Designing a nanobody against UPF0235 protein Tagg_1097

How can a binder cover greasy side chains while satisfying the charged ones beside them? That is the problem on this largely helical site of UPF0235 protein Tagg_1097 from Desulfurococcaceae, where leucine, valine and phenylalanine lie among acidic and basic residues. Every structure and binding effect described here is a prediction, and none has been measured.

Target sequence: MNPVLQKIVEILRKNIEESSKGVILQVRVKPGSEPEGFTIESDELVFRTSEPAERGRANASLIKYLSRELKIPVSKIDIVYGQREKLKKVLIMDEPADKIIEKLARVLNLF

Starting nanobody: QVQLQESGGGLVQAGGSLRLSCAASGNVNNIYLMGWYRQAPGKEREFVAAIARDGYTYYADSVKGRFTISRDNAKNTVYLQMNSLKPEDTAVYYCASITSDYWGQGTQVTVSS

Modelled complex:
Amino acid sequence: MNPVLQKIVEILRKNIEESSKGVILQVRVKPGSEPEGFTIESDELVFRTSEPAERGRANASLIKYLSRELKIPVSKIDIVYGQREKLKKVLIMDEPADKIIEKLARVLNLF
Amino acid sequence: QVQLQESGGGLVQAGGSLRLSCAASGNVNNIYLMGWYRQAPGKEREFVAAIARDGYTYYADSVKGRFTISRDNAKNTVYLQMNSLKPEDTAVYYCASITSDYWGQGTQVTVSS
């Protein structure tokens, strides 16, 4: 259990980039899937949603989930790459990487 | 860019208490998750406890109910209150900024039976 925190942080760091605008989070989205939420799979951050891929519905689900769980306004969250692809990059504006890493670790429910 | 300084280690009898402190200095505004690891001779370093800037806490199962982590954000200092100490708690205790991978030099805690 306890070595898992350090390992999860290391995996999250591989999926997070710092930028001048905030942090960019790499997420693989699995639409039409349950349960809703994040998991770590093959060193990737995976988001499942029951929403379909098309018409931006899975994208909206991802943004709404991040906003709710990280307590960050939706106006600070934008998909900046992969709008029509399952592998996406999400910008979270004006947030430090260490905070986003901890919040995601908390959401992953590994403690 | 960040320095972590532990204090408060020492020798104590089983059942006793110690309080560790970890003061952070340097570029501390980017530190969000701080905590403690420990390493006994011949063993791997293991997680003990951590606390986020907003006060959310994490504990290893082996210390739950006996150890309490807290922080004073104004002083950039994290505390580990260790109660009901057992000989198996004997280790070097390391303060860490877990998400940014900064480490202190360690402080020895020795619990005699």
């Amino acid at each position: 259990m306890n070595p898992v925190l350090q390992k999860i942080v290391e995996i999250l760091r591989k999926n997070i980039e710092e930028s001048s605008k905030g942090v960019i989070l790499q997420v693989r989205v699995k639409p039409g899937s349950e349960p809703e939420g994040f998991t770590i799979e093959s060193d990737e951050l995976v988001f499942r949603t029951s929403e379909p891929a098309e018409r931006g519905r899975a994208n909206a689900s991802l943004i709404k989930y991040l906003s709710r769980e990280l307590k960050i306004p939706v106006s600070k969250i934008d998909i900046v790459y992969g709008q029509r692809e399952k592998l996406k990059k999400v910008l979270i504006m004006d947030e430090p990487a260490d905070k986003i890493i901890e919040k995601l670790a908390r959401v992953l429910n590994l403690f | 860019q960040v320095q972590l300084q532990e204090s408060g280690g020492g020798l104590v009898q089983a059942g006793g208490s110690l309080r560790l402190s970890c003061a952070a200095s340097g570029n501390v505004n980017n530190i969000y998750l701080m905590g403690w690891y420990r390493q006994a001779p011949g063993k791997e370093r293991e997680f003990v406890a951590a606390i986020a800037r907003d006060g959310y806490t994490y504990y290893a199962d082996s210390v739950k109910g006996r150890f309490t982590i807290s922080r004073d954000n104004a002083k950039n200092t994290v505390y580990l209150q260790m109660n009901s100490l057992k000989p198996e708690d004997t280790a070097v205790y390391y303060c860490a900024s877990i998400t940014s991978d900064y480490w202190g030099q360690g402080t020895q805690v020795t619990v005699s039976s």

Residues are numbered sequentially along each chain, without an antibody numbering scheme. Substitutions always belong to the binder, and the residues they touch belong to the target. Each candidate is built on, and compared with, the best design so far, called the incumbent.

1. Q: Binder Tyr32 in CDR1 lies against target Asp98 and Lys99, Tyr58 in CDR2 hydrogen-bonds to Glu102, and Ser100 in CDR3 to Asp98. What does Tyr32Glu + Tyr58Val + Ser100His do?

A: It is predicted to diminish binding greatly, and the starting design stays. No reliable complex emerges. A new acid near target Asp98 may be repelled, but any of the three substitutions could contribute.

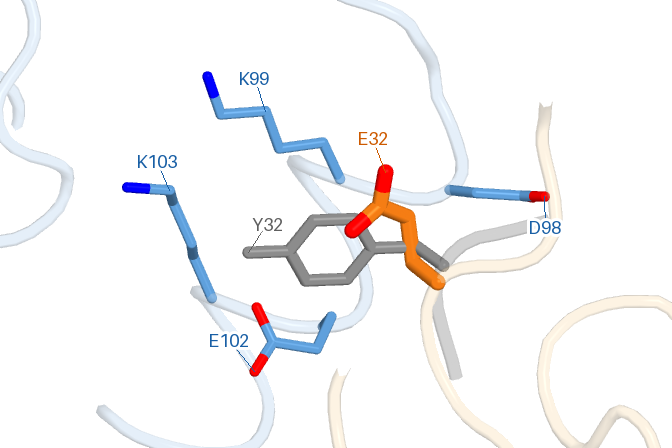
Tyr32Glu with target Asp98, Lys99, Glu102 and Lys103; in close-ups the old side chain is gray, the new one orange and the target blue. Only one of the repeated predictions is pictured each time, with dashes for its possible hydrogen bonds; the text goes by what most predictions agree on, which may be fewer bonds.

2. Q: Binder Leu33 in CDR1 and Tyr58 both meet target Glu102, while Ser97 in CDR3 has no lasting contact. How does Leu33Tyr + Tyr58Met + Ser97Asn fare?

A: It ranks far worse and is dropped. Its placement is uncertain, so crowding by the larger residue at 33 is only a guess.

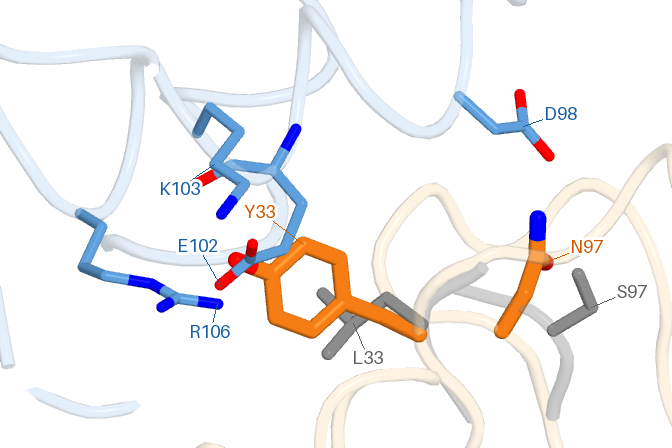
Leu33Tyr and Ser97Asn, overlaid on the earlier pose, with target Asp98, Glu102, Lys103 and Arg106.

3. Q: Binder Leu33 and Ala52 rest on target Glu102, and Asp54 in CDR2 forms salt bridges with Lys103 and Arg106. What follows from Leu33Ile + Ala52Ser + Asp54Glu?

A: A predicted gain, and a new incumbent. The binder shifts, so that its Ile33, Ser52 and Tyr56 reach target Phe111. Binder Tyr56 also hydrogen-bonds to Arg106, and the Arg53 backbone to Glu102. In exchange, the salt bridges and the hydrogen bonds of binder Tyr58 and Ser100 go, and Glu54 sits near the similarly charged target Glu102. Covering the phenylalanine plausibly outweighs these costs, though no single substitution can claim the credit.

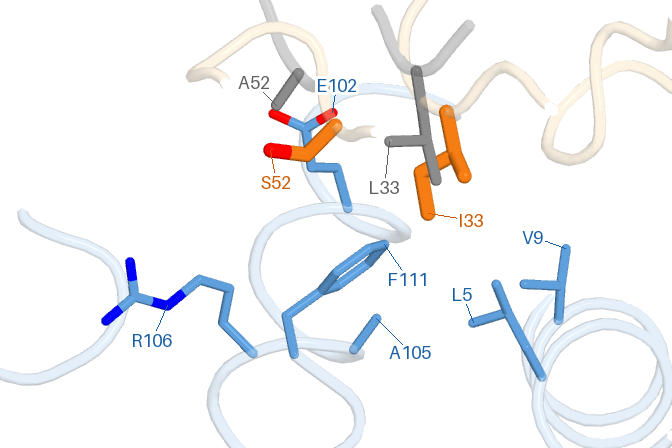
Leu33Ile and Ala52Ser with target Leu5, Val9, Glu102, Ala105, Arg106 and Phe111.

4. Q: Binder Asn30 grazes target Asp98, Ser52 contacts Glu102 and Phe111, and Ile98 in CDR3 leans on Val9. What about Asn30Ser + Ser52Glu + Ile98Leu?

A: The predicted loss is large, and the incumbent holds. There is no dependable structure to inspect, but a glutamate at 52 would bring extra bulk and negative charge toward target Glu102.

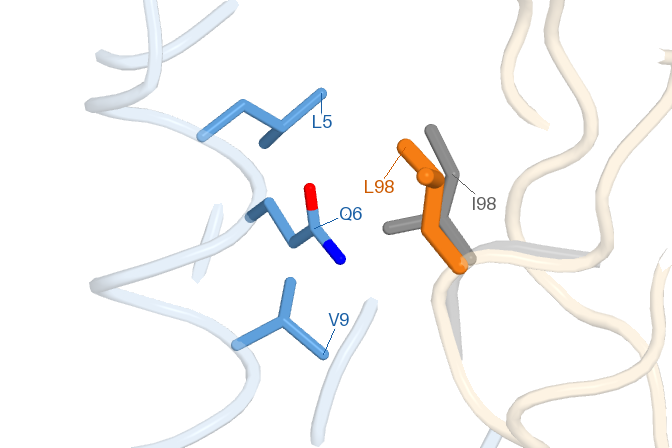
Ile98Leu, overlaid on the earlier pose, with target Leu5, Gln6 and Val9.

5. Q: Binder Tyr58 now lies against target Leu5 and Phe111. What does Tyr58Val do alone?

A: It is predicted to boost binding and is carried forward. Valine keeps the Phe111 contact but gives up Leu5, and the backbone of binder Tyr59 gains a hydrogen bond to target Asn2. With the tyrosine's hydrogen bond already gone, a compact hydrophobic residue may fit better. This substitution also appears in the first candidate, so a group's result need not describe each member.

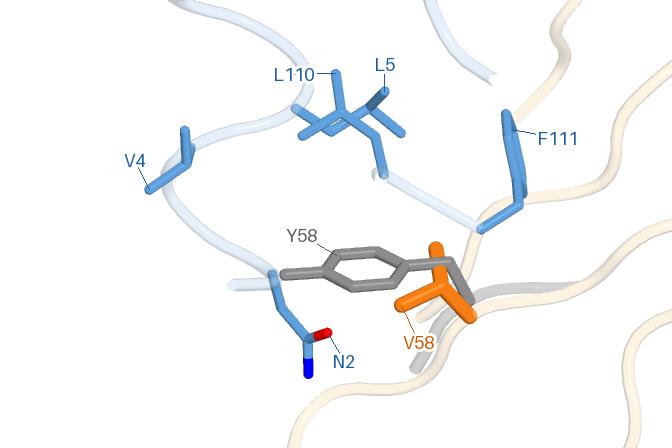
Tyr58Val with target Asn2, Val4, Leu5, Leu110 and Phe111.

6. Q: Binder Ile33 and Ser52 both touch target Glu102 and Phe111, and Ser100 only brushes Asp98. Where does Ile33Leu + Ser52Thr + Ser100Asn land?

A: It ranks far worse, with no settled binding arrangement, and is discarded. These are conservative substitutions, which may mean that the fit around target Phe111 depends on exact shape.

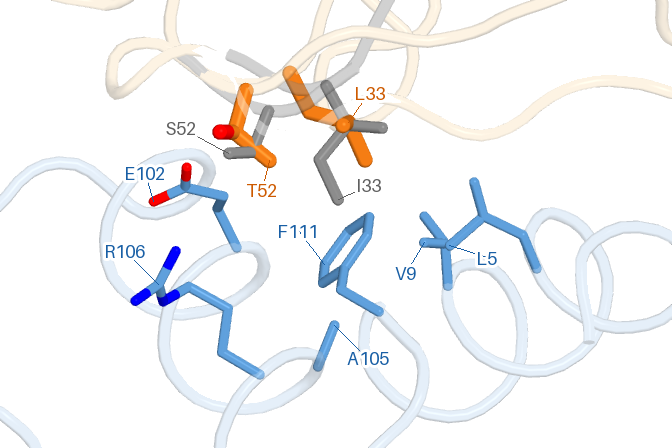
Ile33Leu and Ser52Thr with target Leu5, Val9, Glu102, Ala105, Arg106 and Phe111.

7. Q: Binder Arg53, Tyr59 and Thr99 make backbone hydrogen bonds to target Glu102, Asn2 and Arg13 respectively, and Thr99 also nestles against Asp98 and Ile101. What comes of Arg53Asn + Tyr59Leu + Thr99Arg?

A: Predicted binding falls sharply, so none is kept. The complex cannot be modelled with confidence. A long cation at 99 might crowd its site or repel target Arg13, and losing the charge at 53 could also matter.

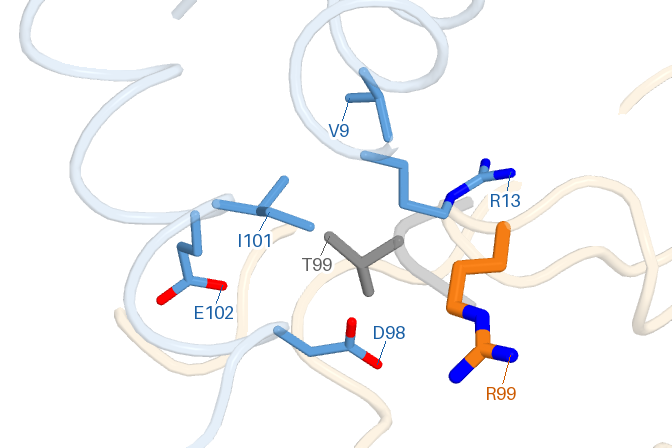
Thr99Arg, overlaid on the earlier pose, with target Val9, Arg13, Asp98, Ile101 and Glu102.

8. Q: Binder Asn30 in CDR1 skims target Pro96 and Asp98. What is the effect of Asn30Ser alone?

A: It ranks about the same, and the incumbent remains. Serine still grazes Asp98, while the bond from binder Tyr59 to target Asn2 disappears. Both position 30 and that bond seem to matter little.

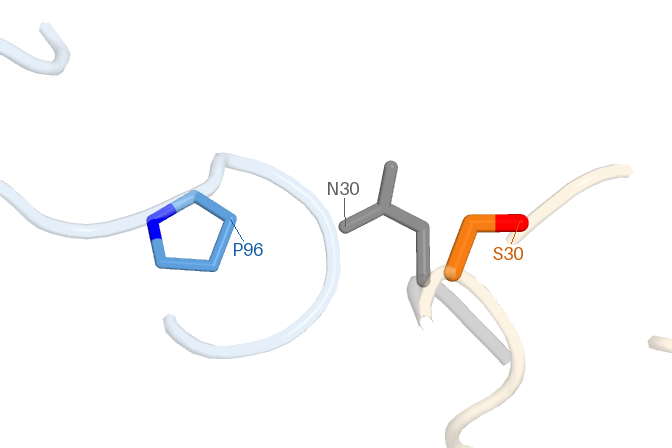
Asn30Ser with target Pro96.

9. Q: Binder Tyr32 covers target Asp98, Lys99 and Glu102; Ile33 meets Glu102 and Phe111; and Thr99 engages Arg13, Asp98 and Ile101. How does Tyr32Phe + Ile33Phe + Thr99Lys compare?

A: It ranks far worse and is set aside, without a trustworthy model of its contacts. Larger side chains at 33 and 99 may not fit, though the missing hydroxyl at 32 cannot be excluded.

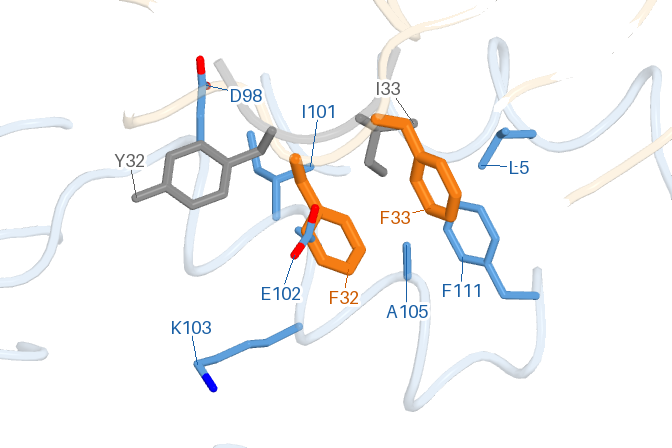
Tyr32Phe and Ile33Phe, overlaid on the earlier pose, with target Leu5, Asp98, Glu102 and Phe111 among others.

10. Q: Binder Tyr56 lies along target Arg106 and Phe111, Val58 touches Phe111, and Thr99 meets Arg13, Asp98 and Ile101. What does Tyr56Asp + Val58Ala + Thr99Met bring?

A: A predicted loss, so the incumbent stands. All three positions keep their partners. Binder Met99 also reaches target Val9, which binder Ile98 leaves; binder Phe47 picks up Met1, and the Tyr59 bond to Asn2 goes. The smaller residues at 56 and 58 probably cover target Phe111 less well.

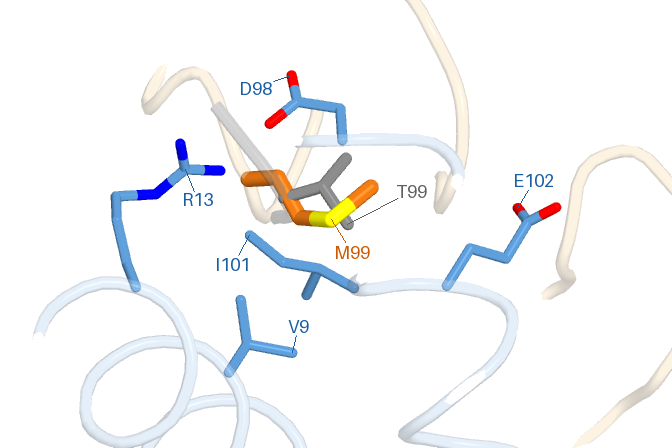
Thr99Met with target Val9, Arg13, Asp98, Ile101 and Glu102.

11. Q: Binder Asn29 in CDR1 makes no consistent contact with the target. What happens with Asn29Asp?

A: Predicted binding is essentially unchanged, and the substitution is not adopted. The aspartate finds no steady partner either, presumably leaving its charge in solvent.

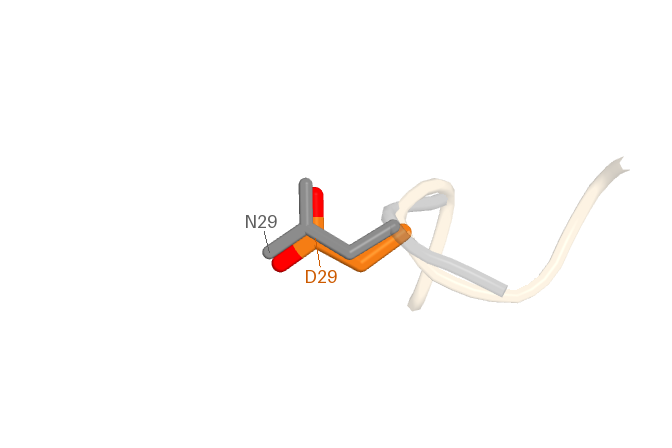
Asn29Asp, with no target residue near enough to draw.

12. Q: Binder Ile33 and Ser52 sit against target Glu102 and Phe111, while Ile98 touches Val9 and bonds through its backbone to Arg13. What of Ile33Ala + Ser52His + Ile98Val?

A: The candidate is predicted to diminish binding severely and goes no further. Its docking is unresolved. Trimming both isoleucines could leave gaps, while histidine may overfill the serine's space.

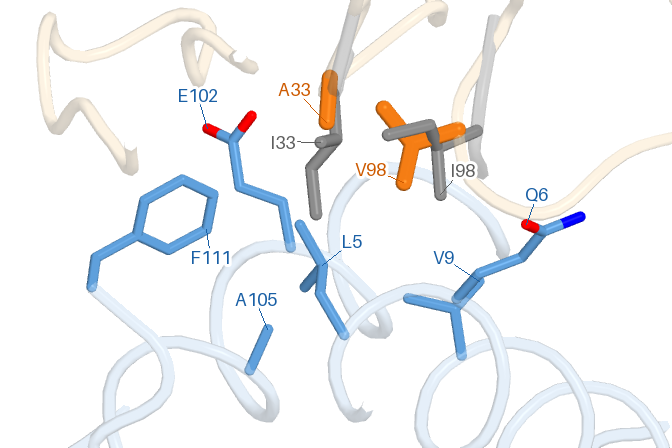
Ile98Val and Ile33Ala, overlaid on the earlier pose, with target Leu5, Val9, Glu102 and Phe111 among others.

13. Q: Binder Val28, Asn29 and Ile31, all in CDR1, have no regular target partners. What does Val28Thr + Asn29Asp + Ile31Leu do?

A: It ranks better and becomes the incumbent. None of the new residues holds a target contact, and the bond from binder Tyr59 to target Asn2 is lost, so the contacts do not explain the result. Since Asn29Asp is neutral alone, the other substitutions or the combination may act through loop shape.

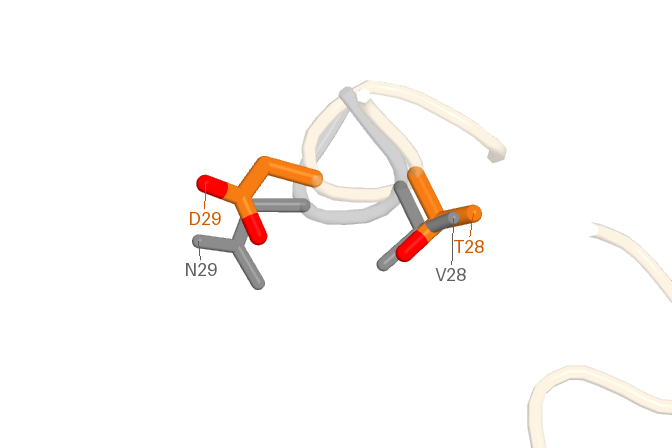
Val28Thr and Asn29Asp, with no target residue near enough to draw.

14. Q: Binder Ser52 touches target Glu102 and Phe111, Glu54 sits near that same glutamate, and Thr57 just reaches Phe111. How does Ser52Arg + Glu54Ser + Thr57Asp turn out?

A: It gives a large predicted loss and is passed over. No convincing complex forms in the model. The charges look attractive for target Glu102, but arginine may be too big for position 52, and aspartate is a poor neighbour for phenylalanine.

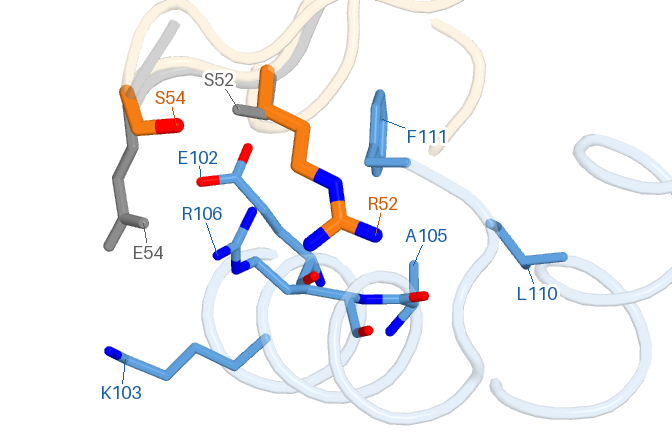
Ser52Arg and Glu54Ser, overlaid on the earlier pose, with target Glu102, Lys103, Arg106 and Phe111 among others.

15. Q: Binder Ile33 contacts target Leu5, Glu102 and Phe111; Glu54 neighbours Glu102; and Tyr56 lies on Arg106 and Phe111, hydrogen-bonding to the arginine. What follows from Ile33His + Glu54Thr + Tyr56Phe?

A: The ranking is far worse, and the incumbent stays. The binder's position is unclear. Plausible costs are a polar ring among hydrophobic neighbours at 33 and the missing hydroxyl at 56.

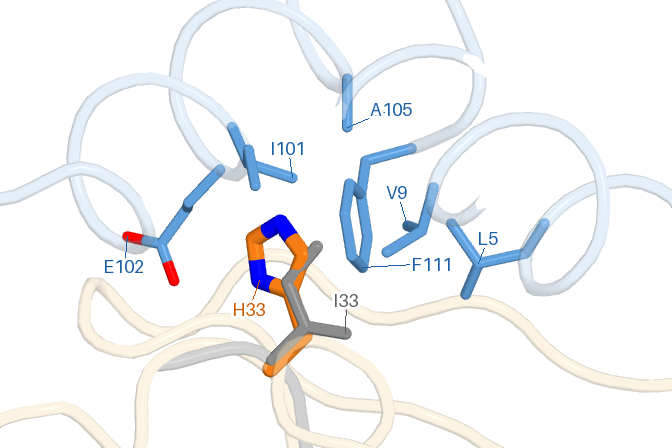
Ile33His, overlaid on the earlier pose, with target Leu5, Val9, Glu102 and Phe111 among others.

16. Q: Binder Arg53 in CDR2 hydrogen-bonds to target Glu102 through its backbone. What does Arg53Ile do alone?

A: It is predicted to diminish binding greatly, so arginine is retained. Yet the backbone bond survives, isoleucine adds contact with Glu102, and binder Ile98 gains a backbone bond to target Arg13. The contacts do not account for the loss. Perhaps arginine's charge offsets the nearby acids, or it better supports the loop's shape.

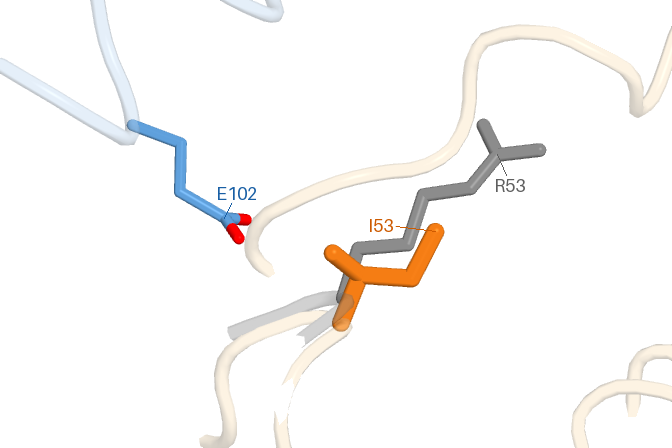
Arg53Ile with target Glu102.

17. Q: Binder Tyr32 spans target Asp98, Lys99 and Glu102, Glu54 lies near Glu102, and Val58 meets Phe111. How does Tyr32Pro + Glu54Ser + Val58Phe perform?

A: It ranks far worse and is not kept. Lacking a credible structure, we can only suspect that proline removes a broad contact and distorts CDR1, or that a ring at 58 is too bulky.

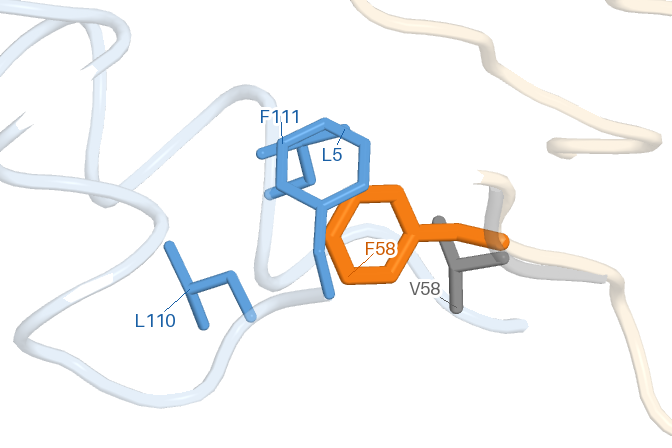
Val58Phe, overlaid on the earlier pose, with target Leu5, Leu110 and Phe111.

18. Q: Binder Ile33 touches target Leu5, Glu102 and Phe111, the last of which Val58 also contacts and Thr57 grazes. What results from Ile33Trp + Thr57Phe + Val58Leu?

A: A steep predicted loss leaves the incumbent in place. The geometry is too uncertain to read, but three larger side chains around target Phe111 probably demand more room than there is.

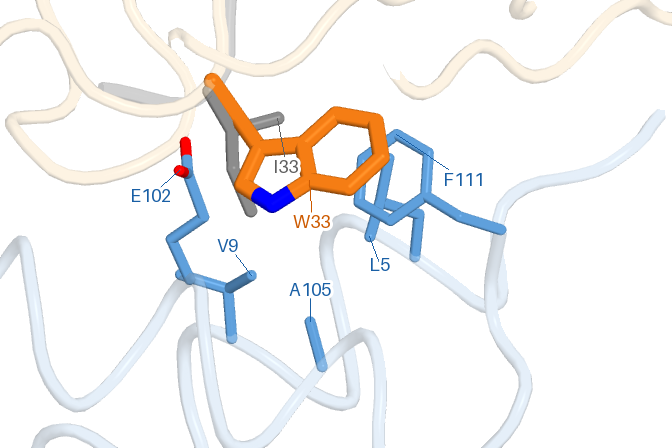
Ile33Trp, overlaid on the earlier pose, with target Leu5, Val9, Glu102, Ala105 and Phe111.

The best design is candidate 13, carrying Val28Thr + Asn29Asp + Ile31Leu + Leu33Ile + Ala52Ser + Asp54Glu + Tyr58Val. It ranks far better than the start, and its interface is predicted with confidence.

Final nanobody: QVQLQESGGGLVQAGGSLRLSCAASGNTDNLYIMGWYRQAPGKEREFVAAISREGYTVYADSVKGRFTISRDNAKNTVYLQMNSLKPEDTAVYYCASITSDYWGQGTQVTVSS

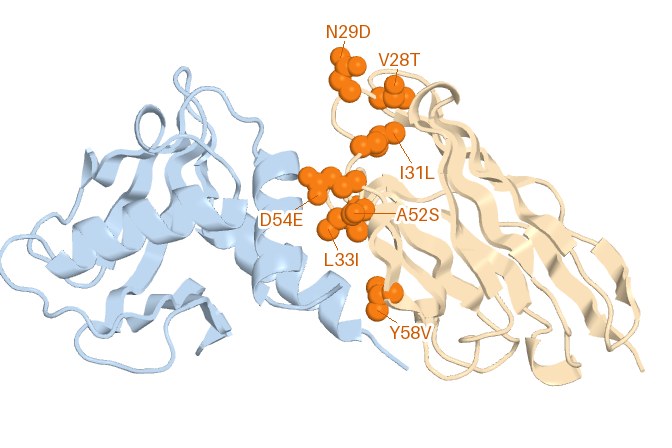
The final complex, with the target pale blue, the binder pale orange and the side chains that differ from the start as orange spheres.

What, then, does this target want? The predictions favor a close fit around its Phe111 and Glu102: a branched hydrophobic residue at binder position 33, a small one at 52, tyrosine at 56 to bond with target Arg106, and compact valine at 58. They also favor arginine at 53. Of these preferences, only those at 53 and 58 rest on single substitutions.

Around that centre, binder Tyr32 covers target Asp98, Lys99 and Glu102. In CDR3, hydrophobic Ile98 meets target Val9, compact Thr99 meets Asp98 and Ile101 while its backbone bonds to Arg13, and Ser100 hydrogen-bonds to Asp98. From the framework, Tyr37 bonds to target Gln6 and Phe47 touches Asn2.

The predictions discourage bulk at binder positions 33 and 52, long cations at 99, and shrinking 56 and 58 together, although all that evidence comes from grouped substitutions. Positions 29 and 30 tolerate the small changes tried. Binder Glu54 remains beside a like charge, and no candidate tests it alone, so it should not be copied as a principle.